The target is a lactococcin 972 family bacteriocin from Bacillota.

Target sequence: MDNYNGLVRSEVLDQPSTQDGTALRKITSGSKDGGYWIRGTNSTKVISKYKHYKKAGRASVVNKYGEYRDGGWKKAGVFSSAQVRKTSSGNKAYYDHK

Starting nanobody, numbered sequentially along its chain: EVQLVESGGGLVQPGGSLRLSCAASGRTSSIYRNGWFRQAPGKGRELVASIRAGDGSTYYPDSVEGRFTISRDNAKRMVYLQMNSLRAEDTAVYYCAAYVRLGKDMWRFYWGQGTQVTVSS

Structure prediction before any mutation:
Amino acid sequence: MDNYNGLVRSEVLDQPSTQDGTALRKITSGSKDGGYWIRGTNSTKVISKYKHYKKAGRASVVNKYGEYRDGGWKKAGVFSSAQVRKTSSGNKAYYDHK
Amino acid sequence: EVQLVESGGGLVQPGGSLRLSCAASGRTSSIYRNGWFRQAPGKGRELVASIRAGDGSTYYPDSVEGRFTISRDNAKRMVYLQMNSLRAEDTAVYYCAAYVRLGKDMWRFYWGQGTQVTVSS
Repeated sequence: MDNYNGLVRSEVLDQPSTQDGTALRKITSGSKDGGYWIRGTNSTKVISKYKHYKKAGRASVVNKYGEYRDGGWKKAGVFSSAQVRKTSSGNKAYYDHK
Repeated sequence: EVQLVESGGGLVQPGGSLRLSCAASGRTSSIYRNGWFRQAPGKGRELVASIRAGDGSTYYPDSVEGRFTISRDNAKRMVYLQMNSLRAEDTAVYYCAAYVRLGKDMWRFYWGQGTQVTVSS
């Protein structure tokens, strides 16, 4: 069991669907806090993948209903990966390291 | 910080009922959503009920819809899960959770330590 109480970094992944009624799917990646963070949404899922280069890393996601998925703590250099179904709003991705 | 303590788990026969309780303490006014999750041996932790603090709207996955009911008592700082028509597949450790906004882009889940529910004939 994982009682997570550490500091949580997040990025709100919702985008308004204003043109054509089509929500834009977007996956963003790059260096973040001494690690590499891949996060975003596709047509069906909220996605978070995070590895820290020197510390343990962890990725998680949540949707508007509070459905939560956690990739668990992984050693330095190993991606933690999580995904959950996307909702119309309230989608968030997280990473952490320790 | 939010602390959560579950109670009410136990052994029950198929078709029976249990009511789980979750006592919340600390900065409970910051709770955005409460939820109940369960984890069976060898499986991941899954949401079985959630309730939004602001408007009381609820959500249930299909596996428990119509059998489980989440509720809140704000005055007592309690969250409940009423479980009816229990089945063997409902056997799991049940966790109370609070989804809390700490800042503009700072969110956190807080978890209790869990209470065991066993459905066995």

Every structure described here, and every gain, loss or tie in binding, is a computed estimate rather than a measurement.

The binder's R108, in CDR3, only grazes the target's N5, G6 and L7. Is it fair to say that R108S outperforms the starting design, our first reference? Yes, it is predicted to bind better, and it becomes the reference. The serine keeps just a faint contact with target G6, and binder Y59 stops resting against target E67. No new contact explains the gain, though a small, neutral side chain may be easier to accommodate beside this target loop.

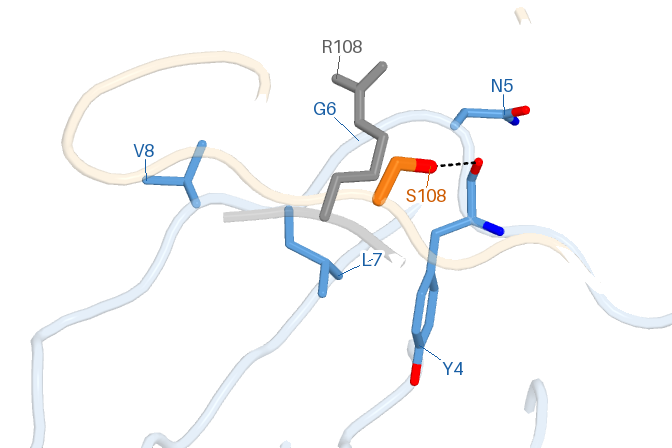
R108S beside target Y4 through V8, with the old side chain in gray, the new one in orange and target residues in blue. Each close-up shows one of several predicted models, with close polar atoms joined by dashes; the text goes by what most predictions agree on, which may be fewer bonds.

Next door, binder F109 lies against the target's Y68 and Y94. Before F109L goes on an order sheet, should we expect it to hurt binding? No, the prediction is essentially neutral, so the reference stays. Leucine keeps the contact with target Y68 but not Y94. Elsewhere, binder R33 gains a hydrogen bond to the backbone of target Y65, binder Y59 regains target E67, and binder W107 trades target K92 for Y68. These shifts may offset one another, and an aromatic ring seems dispensable at 109.

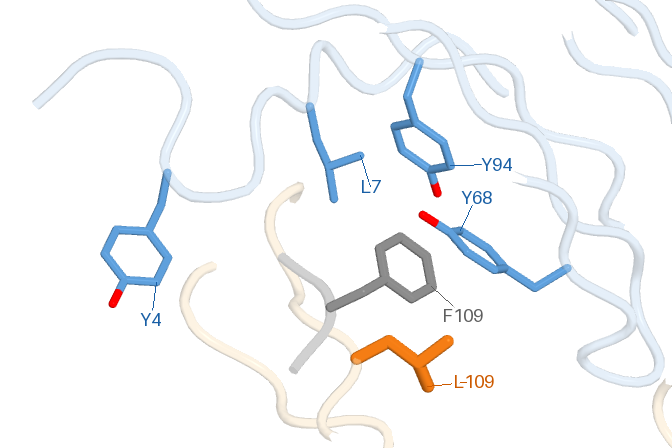
F109L with target Y4, L7, Y68 and Y94.

Binder S108 has only that light contact with target G6. Would S108D be preferred over the reference? No, the reference is predicted to bind better. The aspartate merely brushes target V8, so the contacts explain little. Since serine beats both arginine and aspartate, the site may disfavor a charge of either sign, or simply the extra size.

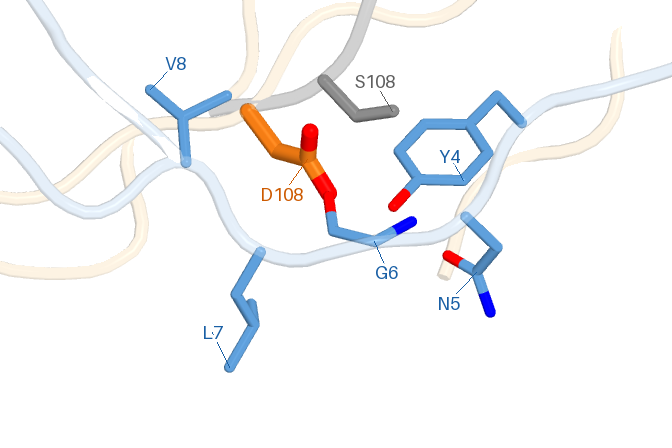
S108D alongside target Y4 through V8.

Y99, in the binder's CDR3, sits against target G66 and hydrogen-bonds to its backbone. Does Y99R make this a weaker binder? Yes, far weaker in the prediction. The variant cannot be placed reliably on the target, so its contacts are unknown. Arginine can donate hydrogen bonds, but its flexible, charged chain is probably a poor replacement for a flat ring lying over a glycine.

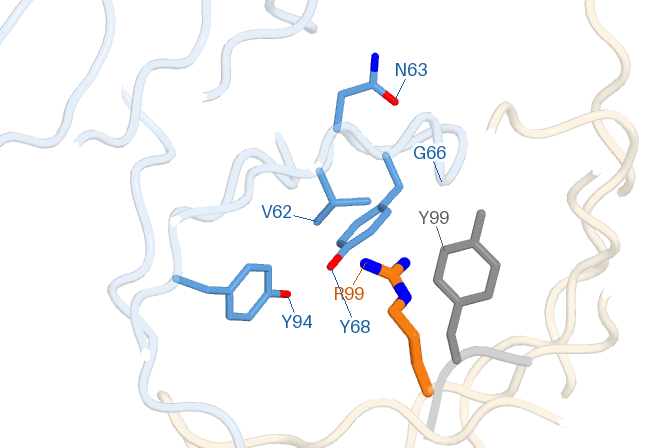
Y99R among target V62, N63, G66, Y68 and Y94.

Further along CDR3, binder D105 makes glancing contact with target R9. Can we say that D105N outperforms the reference? No, predicted performance is on par, and the aspartate stays. Asparagine lightly touches target R9 and S10. Removing the charge while keeping the shape changes little, which suggests that attraction to that arginine contributes little in this reference.

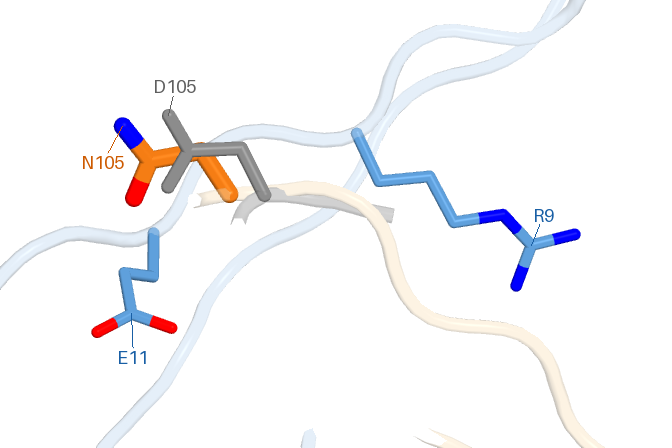
D105N near target R9 and E11.

Y99A removes the ring and hydroxyl with which binder Y99 meets target G66. Does that hurt binding? Yes, predicted binding suffers badly, and no dependable arrangement of the complex emerges. Alanine adds neither charge nor bulk, so the likely cause is the loss of what tyrosine itself supplies.

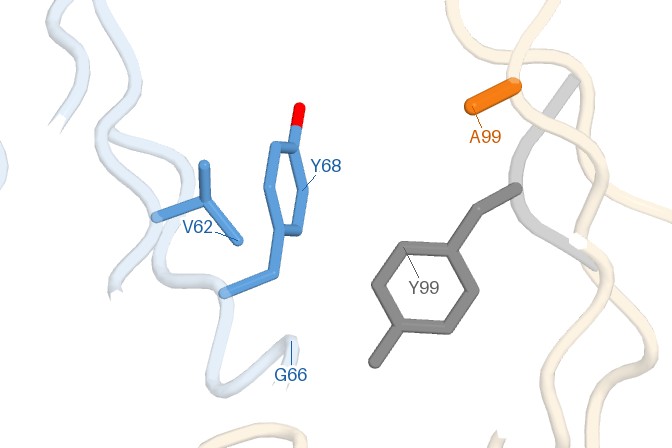
Y99A with target V62, G66 and Y68.

In CDR1, binder R33 hydrogen-bonds to the backbone of target K64 and leans on G66. Would R33N be the better choice for engaging the target? No, the reference is predicted to bind far better. The model leaves the variant's position uncertain. Asparagine is also a hydrogen-bond donor, but it is probably too short to reach the same backbone.

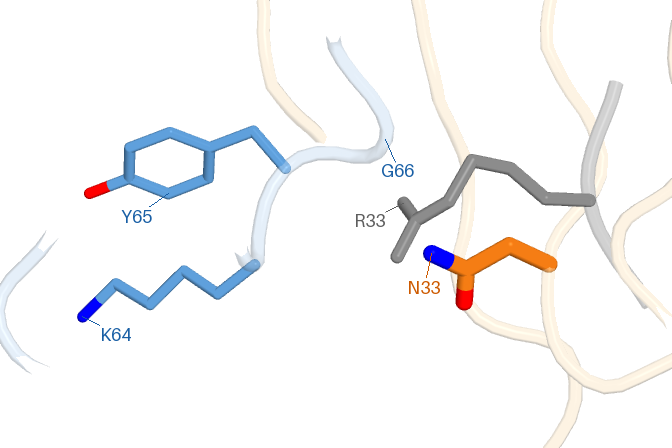
R33N beside target K64, Y65 and G66.

R33V puts a branched hydrocarbon in place of that same arginine, the partner of target K64 and G66. Does it weaken the binder? Yes, computed binding is much weaker, with no trustworthy structure to inspect. Valine has neither the length nor the polar tip of arginine, and this turn in the target plausibly calls for both.

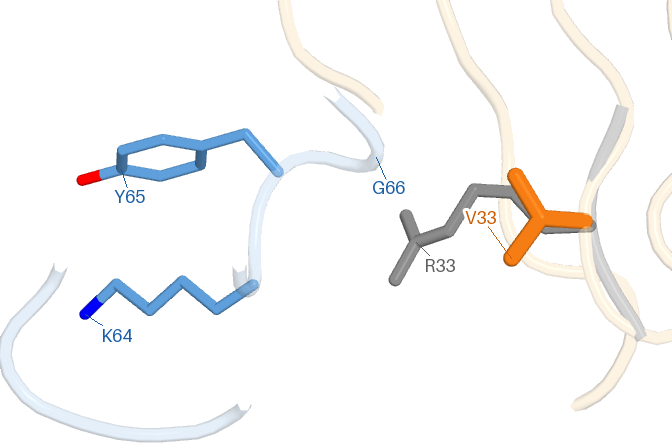
R33V laid onto the reference pose, with target K64, Y65 and G66.

In CDR2, binder Y59 packs against target Y65 and hydrogen-bonds to target R85. Is it true that Y59L outperforms the reference? No, it is predicted to underperform by a wide margin, and how it would sit is unclear. Leucine remains hydrophobic, but presumably cannot replace a flat ring carrying a hydrogen-bonding hydroxyl.

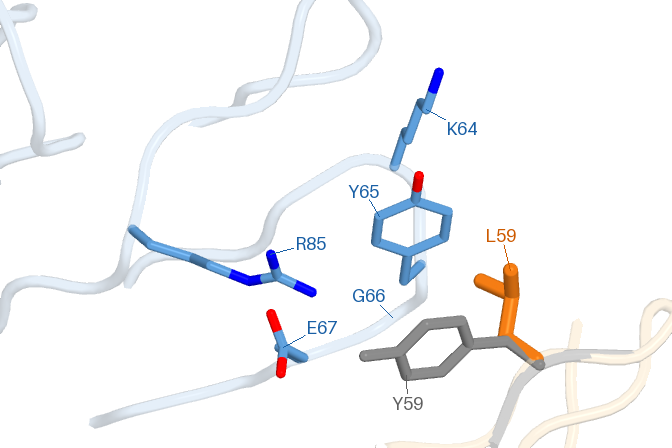
Y59L overlaid on the reference pose, with target Y65, E67 and R85.

Binder R52, also in CDR2, has no consistent contact with the target. Before ordering R52N, should we expect a cost in binding? No, it is modelled as essentially neutral, and it is not carried forward. The asparagine finds no steady partner either, although binder R33 now packs against target Y65 and hydrogen-bonds to its backbone. Position 52 probably lies outside the working interface, and added contacts elsewhere need not mean a better design.

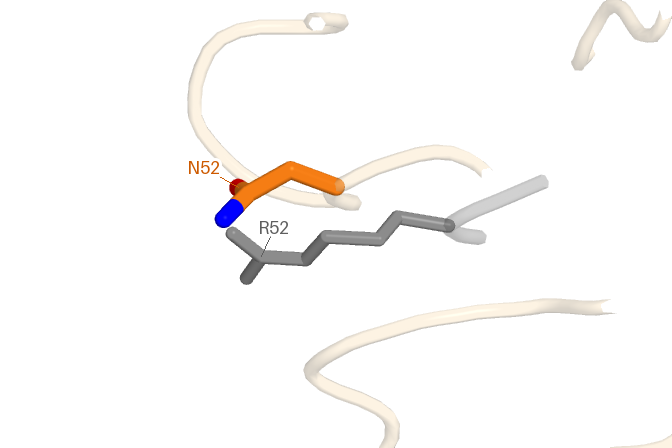
R52N, with no target residue close enough to be drawn.

Y99L offers a sizeable hydrophobic side chain where binder Y99 covers target G66 and bonds to its backbone. Would this variant be preferred? No, the prediction strongly favors the reference, and the variant has no well-defined placement. With arginine, alanine and leucine all falling far short, the position appears to need tyrosine's ring, its hydroxyl or both.

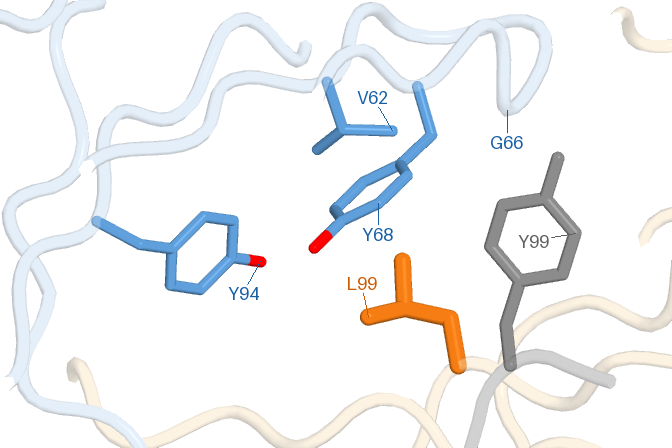
Y99L with target V62, G66, Y68 and Y94.

Return to binder Y59 and its contacts with target Y65 and R85. Does Y59N make a weaker binder? Yes, a far weaker one by computation, and the bound geometry is unresolved. Asparagine can form hydrogen bonds but probably lacks the reach and packing surface. Polarity alone seems no more sufficient here than leucine's hydrophobicity.

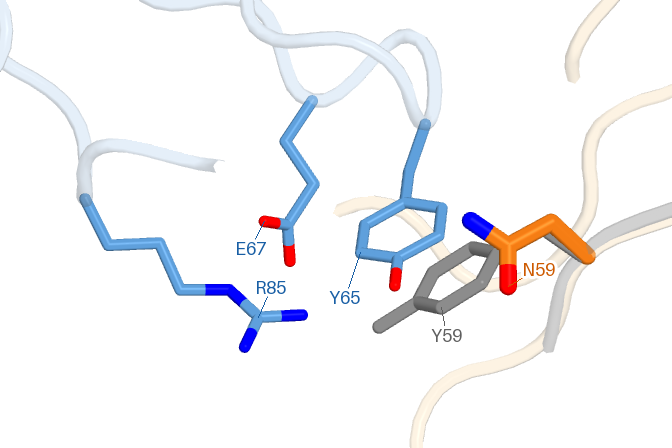
Y59N laid onto the reference pose, with target Y65, E67 and R85.

Binder S50, in CDR2, hydrogen-bonds to the backbone of target Y65. Can we claim that S50R outperforms the reference? No, its predicted binding is far poorer, and the model cannot dock it with confidence. Serine works at close range, so a long arginine may have no room between the two proteins.

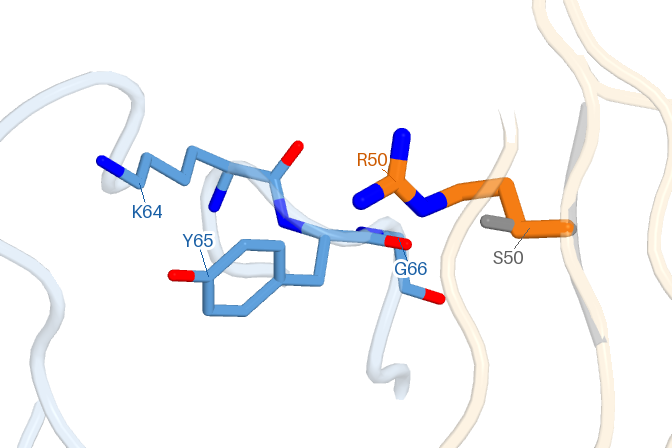
S50R overlaid on the reference pose, with target K64, Y65 and G66.

S50A takes away only the hydroxyl of that serine, the binder's link to the backbone of target Y65. Does it hurt binding? Yes, predicted binding suffers severely, again without a reliable complex. Crowding can hardly be blamed this time, which points to the hydrogen bond as the important feature at position 50.

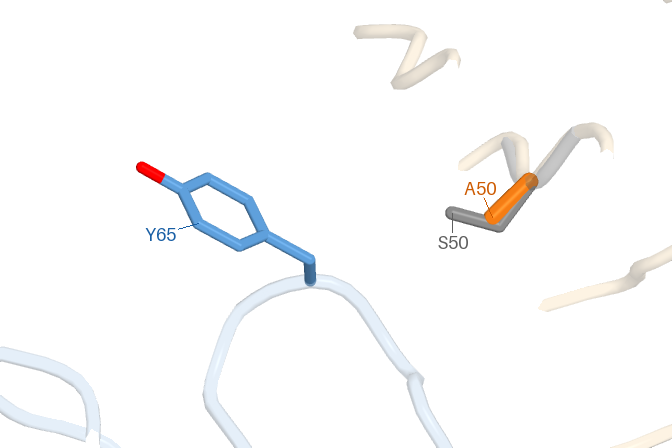
S50A laid onto the reference pose, with target Y65.

Consider binder D105 again, just within reach of target R9. Would D105M be preferred over the reference? No, neither is predicted to bind better, so aspartate remains. The methionine forms a backbone-to-backbone hydrogen bond with target S10, an interaction that needs no particular side chain. Acid, amide and thioether all fare alike, suggesting a tolerant position.

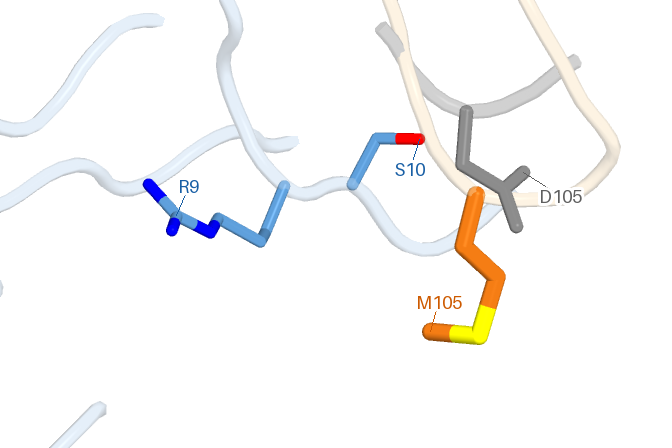
D105M near target R9 and S10.

R33Y places an aromatic ring where binder R33 reaches the backbone of target K64 and touches G66. Is the result a weaker binder? Yes, it is predicted to be weaker, though the loss is smaller than with asparagine or valine. Its placement is also uncertain. Tyrosine's length and polar tip may recover part of what arginine provides.

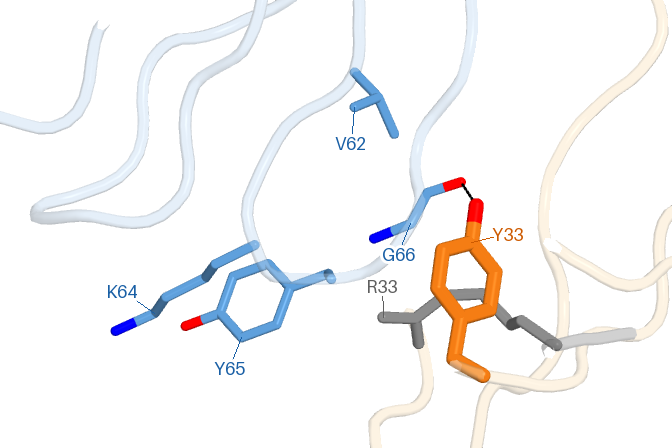
R33Y with target V62, K64, Y65 and G66.

The reference still carries only R108S, and its F109 still rests on target Y68 and Y94. Is it fair to say that F109M outperforms it? Yes, predicted binding improves, and R108S+F109M becomes the reference. Methionine keeps the packing against target Y68, while its backbone hydrogen-bonds to target N5, including that residue's backbone. Because leucine only ties, the benefit may come from an unbranched, flexible side chain that lets the main chain settle against the target.

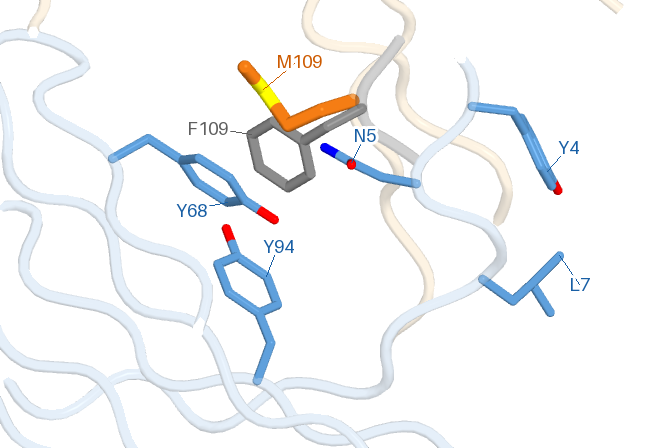
F109M among target Y4, N5, L7, Y68 and Y94.

Binder W107, in CDR3, packs against target Y94 and shares a backbone-to-backbone hydrogen bond with target V8. Before W107D goes on an order sheet, should we expect it to hurt binding? No, it is predicted to help greatly, and it joins the reference. Aspartate forms a salt bridge with target K92 and hydrogen-bonds to target Y94 while still packing against it, and its backbone now pairs with target L7.

Nearby, binder M106 shifts from target L7 to V8, binder S108 loses a hydrogen bond that it makes to the backbone of target G6 in the preceding reference, and binder R101 comes close to the like charge of target K92. The new polar pairings probably outweigh those costs, since a carboxylate can complement both a lysine and a tyrosine hydroxyl.

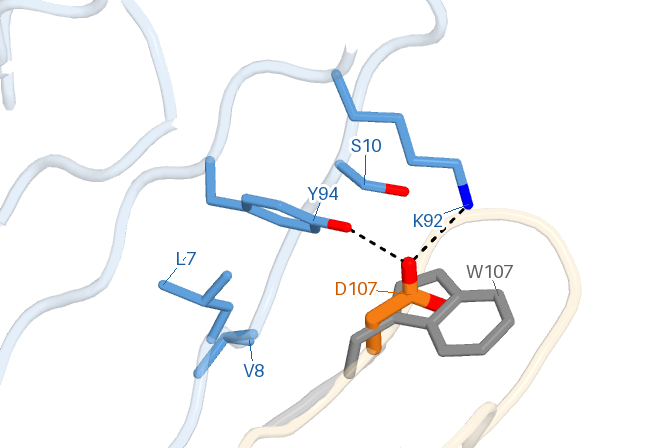
W107D with target L7, V8, S10, K92 and Y94.

The best design overall is therefore W107D+R108S+F109M, with three adjacent substitutions in CDR3. It is predicted to bind far better than the starting nanobody, and its interface is modelled with moderate confidence.

Final sequence: EVQLVESGGGLVQPGGSLRLSCAASGRTSSIYRNGWFRQAPGKGRELVASIRAGDGSTYYPDSVEGRFTISRDNAKRMVYLQMNSLRAEDTAVYYCAAYVRLGKDMDSMYWGQGTQVTVSS

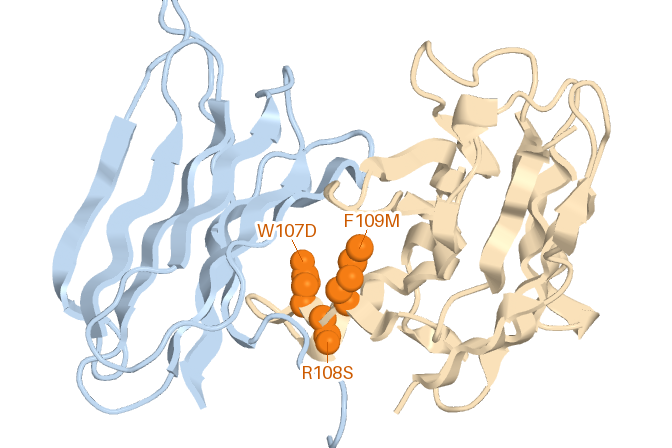
The whole final complex, with the target in pale blue, the binder in pale orange and the side chains of W107D+R108S+F109M as orange spheres.

What, then, does this target want from a binder? The predictions favor a precise grip on its K64–G66 turn, largely through hydrogen bonds to the backbone. On the binder, that means a long donor, arginine, at 33, a small hydroxyl at 50 and a tyrosine at 99, with another tyrosine at 59 spanning target Y65 and R85. Every replacement tried at these positions lowers predicted binding. Binder framework residues F37, L47 and W111 add packing around target G66–Y68, though no variant tests them.

In CDR3, the predictions favor an aspartate at 107 facing target K92 and Y94, a small neutral residue at 108, and a flexible hydrophobic methionine at 109 against target Y68. Binder positions 52 and 105 tolerate the substitutions tried, although D105 forms a salt bridge with target R9 in the final design and is not retested there. The changes they disfavor are a charged side chain at 108, replacing the arginine at 33, losing the hydroxyl at 50, and trading the tyrosine at 59 or 99 for a side chain that is merely hydrophobic or merely polar.